# Reshaping a nanobody against a LysR family regulator

The surface this nanobody covers is mostly helical, with nonpolar leucine, proline and tyrosine side chains set among glutamines and charged residues. It belongs to a LysR family transcriptional regulator from Pseudomonadota, and the sequence may represent just one domain. All structures and binding effects here are computed predictions, not measurements.

Target: MPASRIPSLNWLRVFEAAAQTESFARAAERLNMSAAAVSQQIKALESHLGRELFTREAKRVVLTEVGRSFLPAVQQSLYSVETTAAALFGTR

Starting nanobody: QVQLQESGGGLVQAGGSLRLSCAASGRTSSINFMGWFRQAPGKEREFVATVNGNEGYTVYADFVKGRFTLSRDNAKNMVYLQMNSLKPEDTAVYYCGASKLSYLSRTGERYDYWGQGTQVTVSS

Predicted starting complex, target first:
């Protein structure tokens, strides 16, 4: 296993969008990215963590059990940064 | 089992405001987030806004940001959708949904409970 490193913030943003929409294409639309780029960044995140976060069985992109467990922390962290930045810097 | 009841719909002129309410009853302790969807005639139900029960973390659809405000009262198991600057294209049946999931979702299939809906009609 590689040395412990914090996952890229961009990977976490992509993970959240894909999970909320259950579609790499819809996540790509929301993030103004290509669907290929979304898929690539999800694969990079999964490789970094050593576990799959989505299953691609059948026609849907669905969270694995690990993905379901990880997502609340990701959502809360991204929300906390966004709201704190808005409060401190007036962007919201 | 959870029951959801919407109220506050009606007829309003363009530029006007309405406040929708959704009351949850039953085994409400299992609900982690509540939100609103809408469905216009001949269209699919679409996401409007959702909020979690703990932190007030709120997510809005892009088309309603800035005009609608979602709030909640955990003591009463209520969520409210304050809708300002209404447009004729906001005309739809608005449905309250609730989910037991531990994360927020914009996907209707992830909501476990639904209300009967309340009609909002915005005249030009």
């Amino acid at each position: 296993m590689p040395a412990s490193r914090i996952p890229s913030l961009n990977w976490l943003r992509v993970f959240e969008a894909a999970a909320q929409t259950e579609s790499f294409a819809r996540a790509a639309e929301r993030l103004n990215m290509s669907a290929a780029a979304v898929s690539q960044q999800i694969k990079a995140l999964e490789s970094h963590l050593g576990r799959e976060l989505f299953t691609r069985e059948a026609k849907r992109v669905v969270l694995t059990e690990v993905g379901r467990s990880f997502l609340p922390a990701v959502q809360q962290s991204l929300y906390s940064v966004e709201t704190t930045a808005a409060a401190l810097f007036g962007t919201r | 089992q959870v029951q959801l009841q919407e109220s506050g719909g009606g007829l309003v002129q363009a530029g006007g405001s309405l406040r929708l309410s959704c009351a949850a009853s039953g085994r409400t302790s299992s609900i982690n987030f509540m939100g609103w969807f809408r469905q216009a005639p001949g269209k699919e139900r679409e996401f409007v806004a959702t909020v979690n029960g703990n932190e007030g973390y709120t997510v809005y659809a892009d088309f309603v940001k800035g005009r609608f405000t979602l709030s909640r009262d955990n003591a009463k198991n209520m969520v409210y959708l304050q809708m300002n600057s209404l447009k004729p294209e906001d005309t739809a049946v608005y449905y309250c949904g609730a989910s037991k999931l531990s994360y927020l979702s914009r996907t209707g299939e992830r909501y476990d409970y639904w209300g009967q809906g309340t009609q909002v009609t915005v005249s030009s």

Residues are numbered sequentially along each chain, without an antibody numbering scheme. The nanobody engages the target through its CDR2 and CDR3 loops. Each trial changes the best design so far, called the parent sequence, and is compared with it.

## Trial 1: Thr58 to Ile and Arg106 to Leu

This pair is expected to enhance affinity. In CDR3, Arg106 hydrogen-bonds to the target's Gln20 but lies near the like charge of its Arg30. Leucine keeps the backbone hydrogen bond to Gln20 and packs against both residues, plausibly relieving repulsion. In CDR2, Ile58 loses threonine's faint touch on the target's Tyr79, while the binder's Tyr57 gains a hydrogen bond to Gln20. Both changes carry forward, their contributions unseparated.

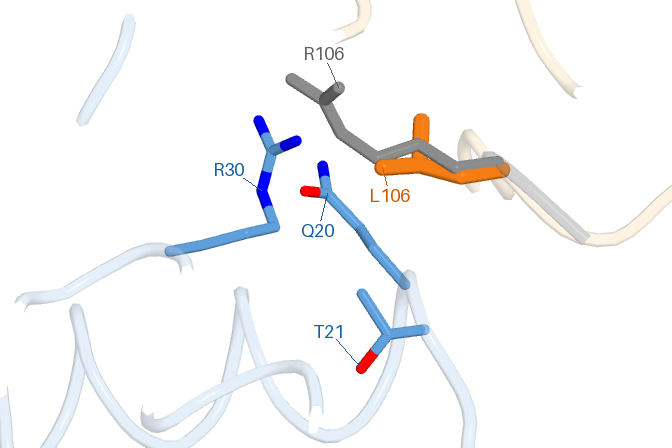
Arg106 to Leu near Gln20, Thr21 and Arg30, with the old side chain gray, the new one orange and target residues blue. In every panel, a dashed line is a polar contact in that particular model; the text follows the consensus of the predictions, so the two can differ.

## Trial 2: Ser105 to Tyr and Thr107 to Leu

The variant ranks far worse and cannot be placed reliably on the target. Ser105 only grazes the target's Gln20 and Glu22, and Thr107 rests against Glu22. Both replacements add bulk, which may crowd this part of CDR3, but either could be responsible.

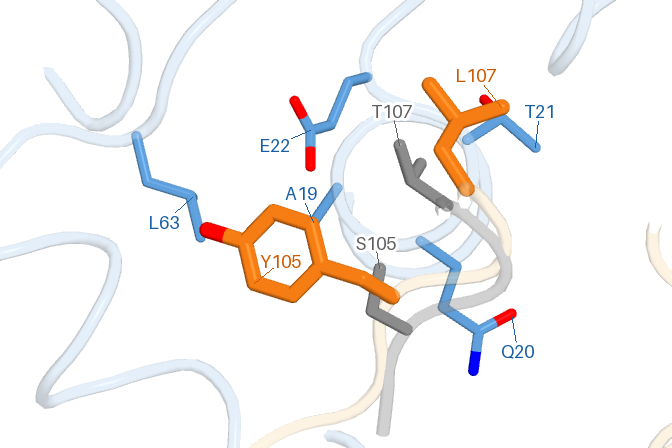
Ser105 to Tyr and Thr107 to Leu, overlaid on the parent's pose near the target's Gln20, Thr21 and Glu22.

## Trial 3: Gly56 to Asn and Tyr57 to Trp

The modelled interaction gets weaker, and the binding position becomes uncertain. In the parent, both backbones hydrogen-bond to the target's Tyr79, while Tyr57 bonds to its Glu16 and Gln20 and lies against Gln75 and Tyr79. A larger ring or the loss of glycine's flexibility could upset this arrangement.

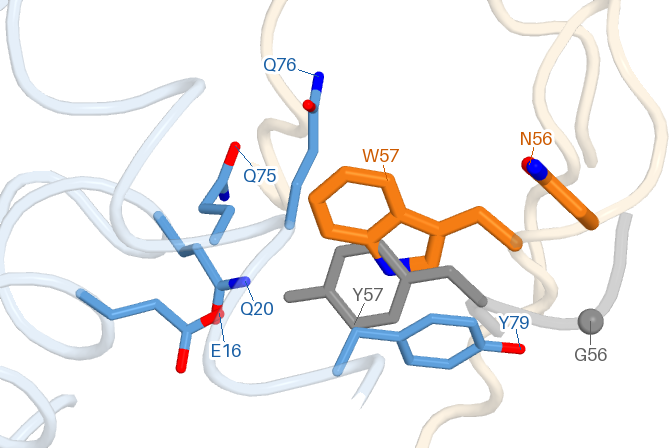
Gly56 to Asn and Tyr57 to Trp beside the target's Glu16, Gln20, Gln75 and Tyr79.

## Trial 4: Ser102 to Gly and Tyr103 to Lys

By the model, this variant is far less likely to bind, and no dependable pose emerges. Ser102 merely brushes the target's Pro72, but Tyr103 covers its Leu63, Arg68, Leu71 and Pro72. Lysine would bring positive charge to a largely nonpolar patch beside an arginine, and glycine may also loosen the loop.

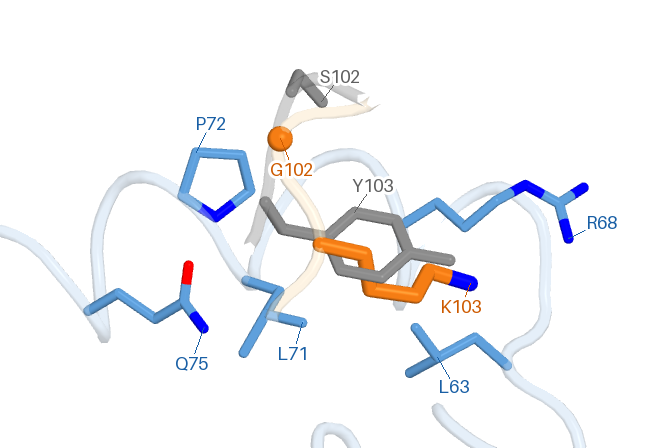
Ser102 to Gly and Tyr103 to Lys, superimposed on the parent's pose by the target's Leu63, Arg68, Leu71 and Pro72.

## Trial 5: Ser102 to Thr

The ranking is essentially unchanged. Threonine, like serine, only skims the target's Pro72, so its extra methyl group appears to add little. The parent sequence keeps serine.

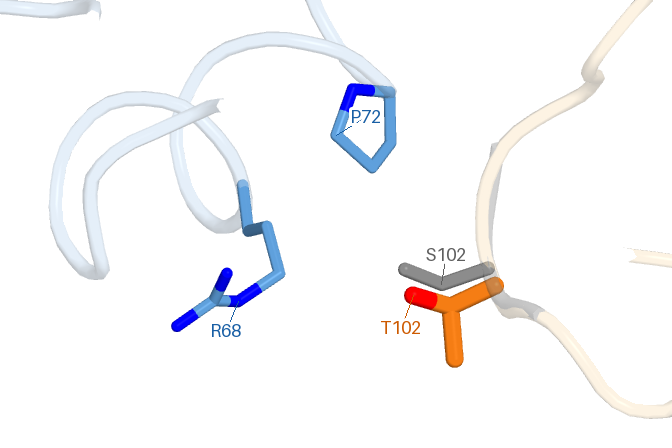
Ser102 to Thr near the target's Arg68 and Pro72.

## Trial 6: Tyr57 to Thr

This change is expected to reduce affinity sharply, and it leaves the pose unresolved. Short, branched threonine probably cannot reproduce tyrosine's packing on the target's Gln75 and Tyr79, or reach its Glu16 and Gln20.

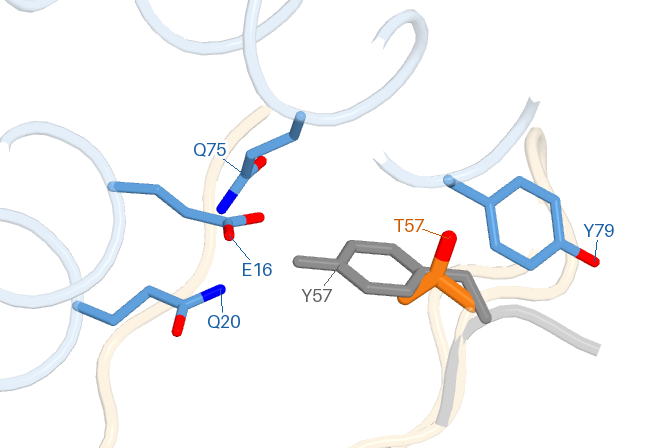
Tyr57 to Thr, laid onto the parent's pose among the target's Glu16, Gln20, Gln75 and Tyr79.

## Trial 7: Tyr57 to Met

The modelled interaction gets stronger. Methionine gives up tyrosine's hydrogen bonds yet still packs against the target's Gln75 and Tyr79, and the binder's Arg110 gains packing on Glu22. Set beside threonine, this suggests that position 57 needs reach and nonpolar fit more than a hydroxyl. Met57 joins the parent sequence.

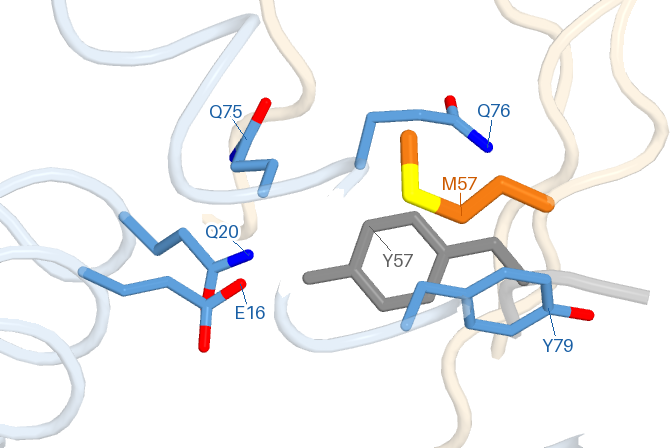
Tyr57 to Met beside the target's Glu16, Gln20, Gln75 and Tyr79.

## Trial 8: Tyr103 to Thr and Glu109 to Asp

The pair ranks far worse, with no trustworthy pose. Threonine would cover less of the target's Leu63 and Leu71 patch than tyrosine does. Glu109 forms a salt bridge with the target's Arg60, though it also lies near the like-charged Glu22; aspartate keeps the charge but may fall short of the arginine.

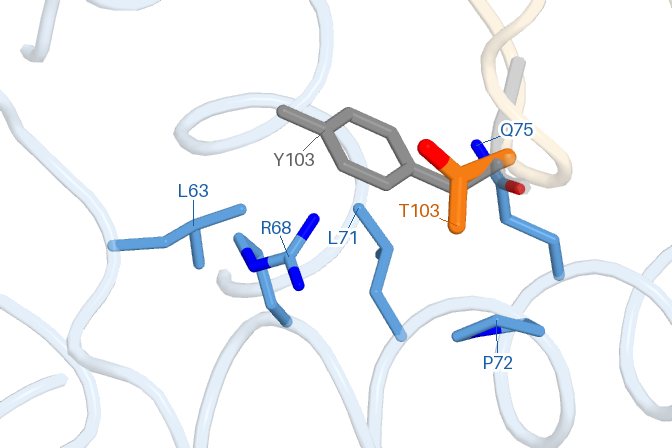
Tyr103 to Thr, overlaid on the parent's pose near the target's Leu63, Arg68, Leu71 and Pro72.

## Trial 9: Leu104 to Ala and Thr107 to Leu

This variant is more likely to bind, by the model. Position 104 hydrogen-bonds to the target's Gln75 through its backbone, which alanine preserves. Leu107 trades threonine's hydrogen bonds to the target backbone at Gln20 and Thr21 for packing against Thr21 and Glu22.

Elsewhere, the binder's framework Asp62 gains a salt bridge to the target's Arg30, while Tyr103 loses its packing on Pro72 and Arg110 its packing on Glu22. Both changes carry forward. Leucine evidently can fit at 107, which casts suspicion on Tyr105 in trial 2, although the parent differed then.

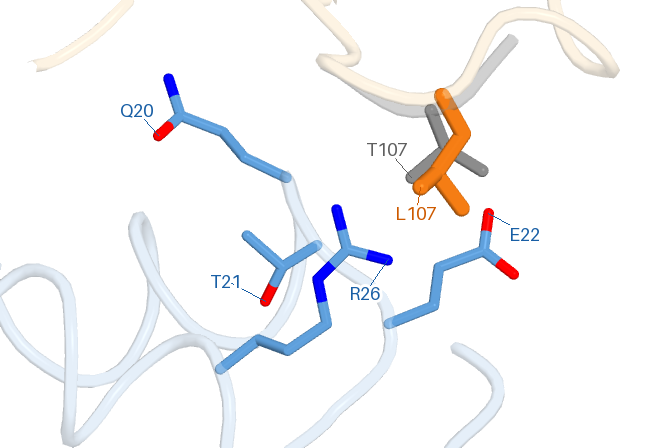
Thr107 to Leu near the target's Gln20, Thr21, Glu22 and Arg26.

## Trial 10: Ser105 to Arg and Arg110 to Gly

The modelled interaction gets much weaker and has no settled geometry. Glycine removes Arg110's salt bridge to the target's Glu22, a loss that may outweigh any relief of repulsion from the target's nearby Arg60. Arginine at 105 also adds bulk where serine scarcely meets Gln20.

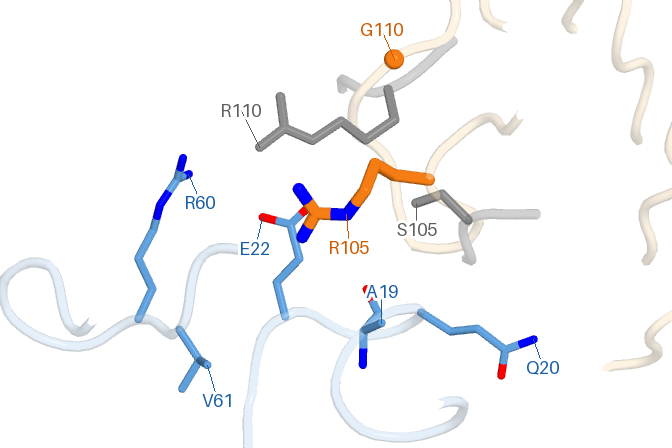
Ser105 to Arg and Arg110 to Gly, superimposed on the parent's pose by the target's Gln20, Glu22 and Arg60.

## Trial 11: Tyr103 to Leu and Glu109 to His

These changes are expected to reduce affinity greatly, and the pose is unreliable. Leucine is nonpolar but lacks the flat ring that Tyr103 lays against the target's Leu63 and Leu71. Histidine removes the negative charge paired with the target's Arg60. Either loss could matter.

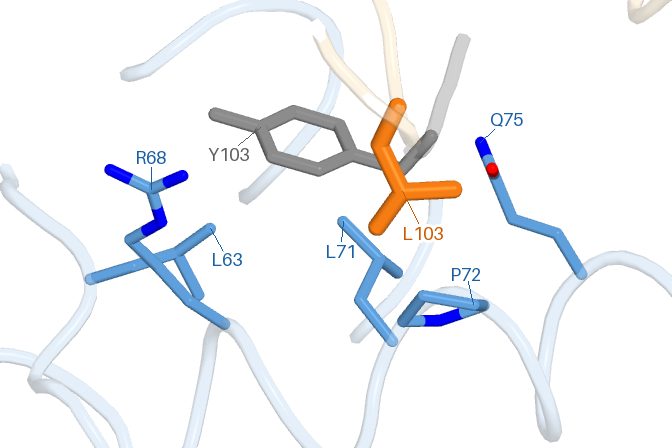
Tyr103 to Leu, laid onto the parent's pose near the target's Leu63 and Leu71.

## Trial 12: Ile58 to Val and Arg110 to Thr

The design ranks far worse and finds no convincing position on the target. Ile58 hardly contacts the target's Tyr79, so trimming it seems mild. The likelier cause is again the lost salt bridge between Arg110 and the target's Glu22.

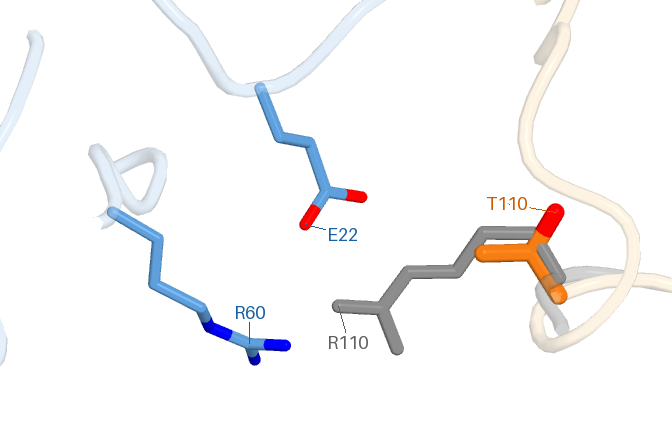
Arg110 to Thr, overlaid on the parent's pose near the target's Glu22 and Arg60.

## Trial 13: Leu101 to Ser and Leu107 to Phe

Binding becomes far less likely, by the model, and the pose is uncertain. Phenylalanine may be too bulky for leucine's place against the target's Thr21 and Glu22. Leu101 has no lasting target contact, but it could help shape CDR3.

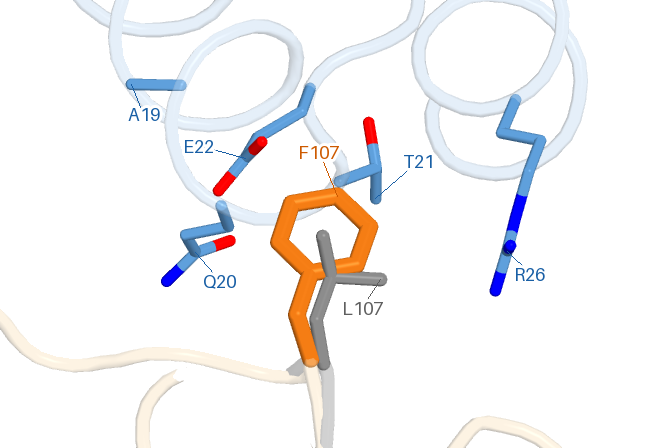
Leu107 to Phe, superimposed on the parent's pose beside the target's Thr21, Glu22 and Arg26.

## Trial 14: Ser102 to Gly and Leu107 to Lys

The modelled interaction weakens greatly, leaving no dependable pose. Lysine might seem suited to the target's Glu22, but Leu107 works by packing there and on Thr21, and the target's Arg26 is nearby. Gly102, which replaces a serine at the edge of the target's Pro72, also appeared in trial 4 and may share the blame.

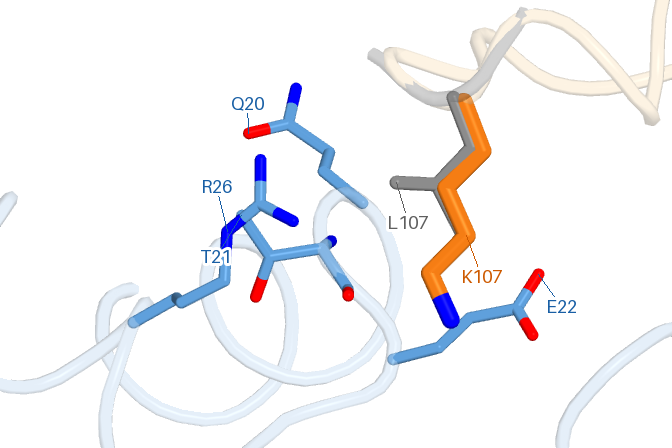
Leu107 to Lys, laid onto the parent's pose by the target's Thr21, Glu22 and Arg26.

## Trial 15: Met57 to Tyr and Ala104 to Arg

This combination ranks far worse and cannot be positioned with confidence. Tyrosine replaces methionine against the target's Gln75 and Tyr79, reversing an earlier gain. Because earlier parents accommodated tyrosine, arginine is the stronger suspect: its bulk or charge may disturb the backbone hydrogen bond from 104 to Gln75.

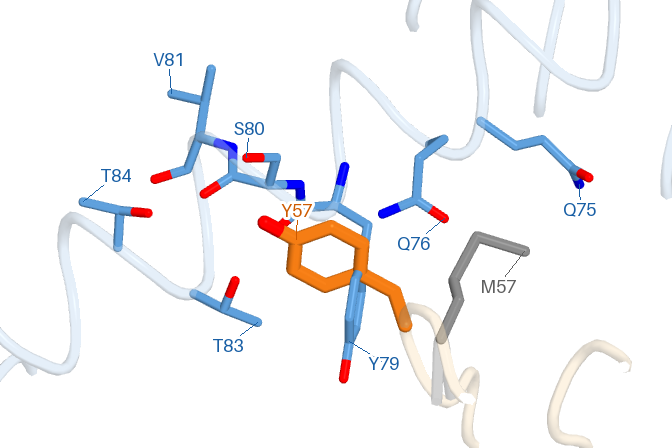
Met57 to Tyr, overlaid on the parent's pose near the target's Gln75, Gln76 and Tyr79.

## Trial 16: Glu55 to Ala and Gly56 to Val

The pair is expected to reduce affinity. Alanine loses Glu55's packing against the target's Gln76, while Val56 retains the backbone hydrogen bond to its Tyr79. The lost packing is the visible cost, though valine could also strain CDR2.

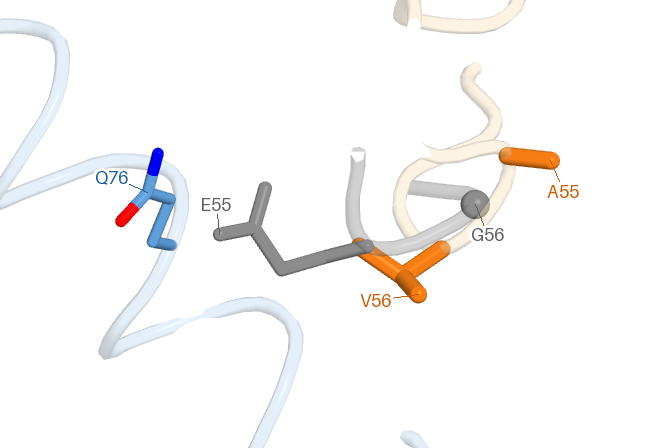
Glu55 to Ala and Gly56 to Val near the target's Gln76.

## Trial 17: Tyr103 to Ala and Leu107 to Gly

By the model, the variant is much less likely to bind, and its placement is unresolved. These changes strip away the side chains covering the target's Leu63 and Leu71 at one site and its Thr21 and Glu22 at another, probably leaving CDR3 too little grip.

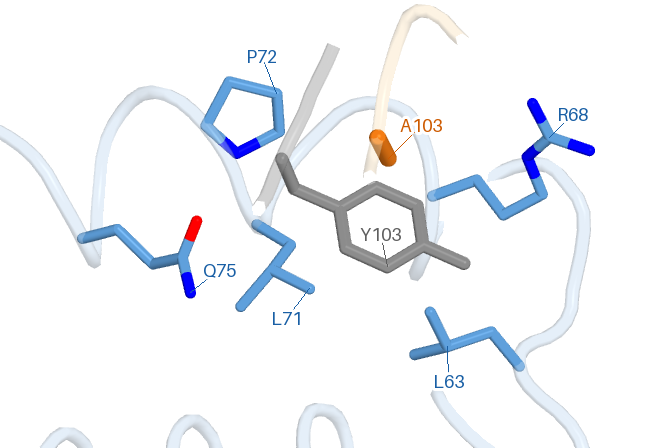
Tyr103 to Ala, superimposed on the parent's pose beside the target's Leu63 and Leu71.

## Trial 18: Gly53 to Leu and Leu107 to Ile

The variant ranks better. Isoleucine packs against the target's Thr21 and Glu22 just as leucine does, and position 53 in CDR2 makes no sustained target contact before or after. The contacts do not explain the gain, which might reflect loop shape. Both changes are kept.

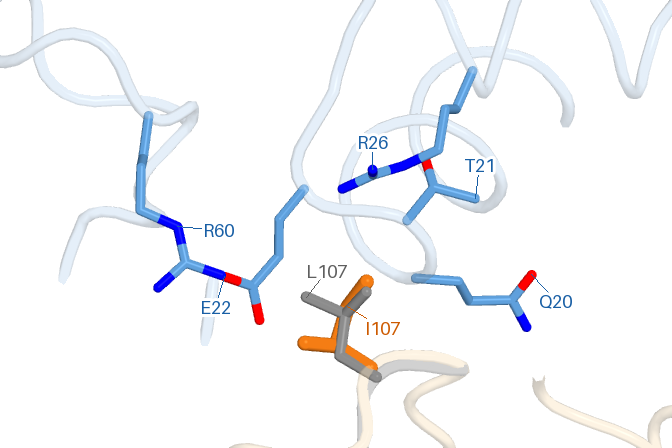
Leu107 to Ile near the target's Thr21, Glu22 and Arg26.

## The resulting design

The best design overall is that of trial 18, carrying Leu53, Met57, Ile58, Ala104, Leu106 and Ile107. It ranks far better than the starting nanobody, and its interface is predicted with confidence.

Final nanobody: QVQLQESGGGLVQAGGSLRLSCAASGRTSSINFMGWFRQAPGKEREFVATVNLNEGMIVYADFVKGRFTLSRDNAKNMVYLQMNSLKPEDTAVYYCGASKLSYASLIGERYDYWGQGTQVTVSS

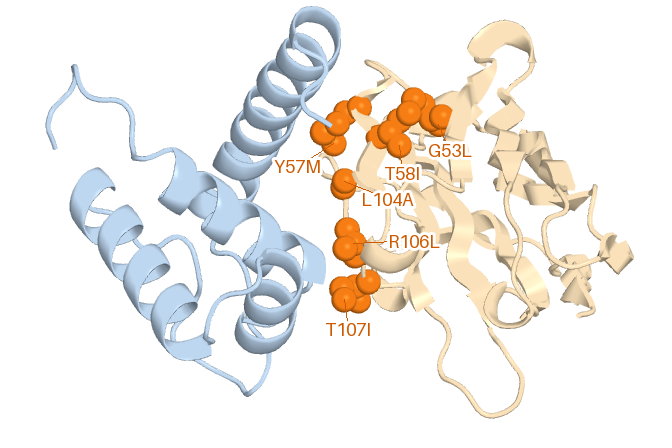
The whole final complex, with the target pale blue, the binder pale orange and side chains that differ from the start as orange spheres.

## What this target wants from a binder

The predictions favor nonpolar packing supported by backbone hydrogen bonds. In CDR2, that means a long, flexible side chain such as Met57 against the target's Gln75 and Tyr79, with Glu55 against its Gln76. In CDR3, they favor Tyr103's ring on the target's Leu63 and Leu71, a small residue at 104 bonding through its backbone to Gln75, uncharged Leu106 at Gln20, and a medium aliphatic residue at 107 on Thr21 and Glu22.

Complementary charges complete the modelled interface. The binder's Arg110 pairs with the target's Glu22, and its Asp62 with the target's Arg30, which also hydrogen-bonds to the backbone of the binder's Tyr60.

The predictions argue against threonine at 57, replacing Tyr103 or Arg110, large side chains at 105, arginine at 104, and aromatic, charged or absent side chains at 107. Only the threonine warning rests on a single change; the others come from paired changes and are less certain.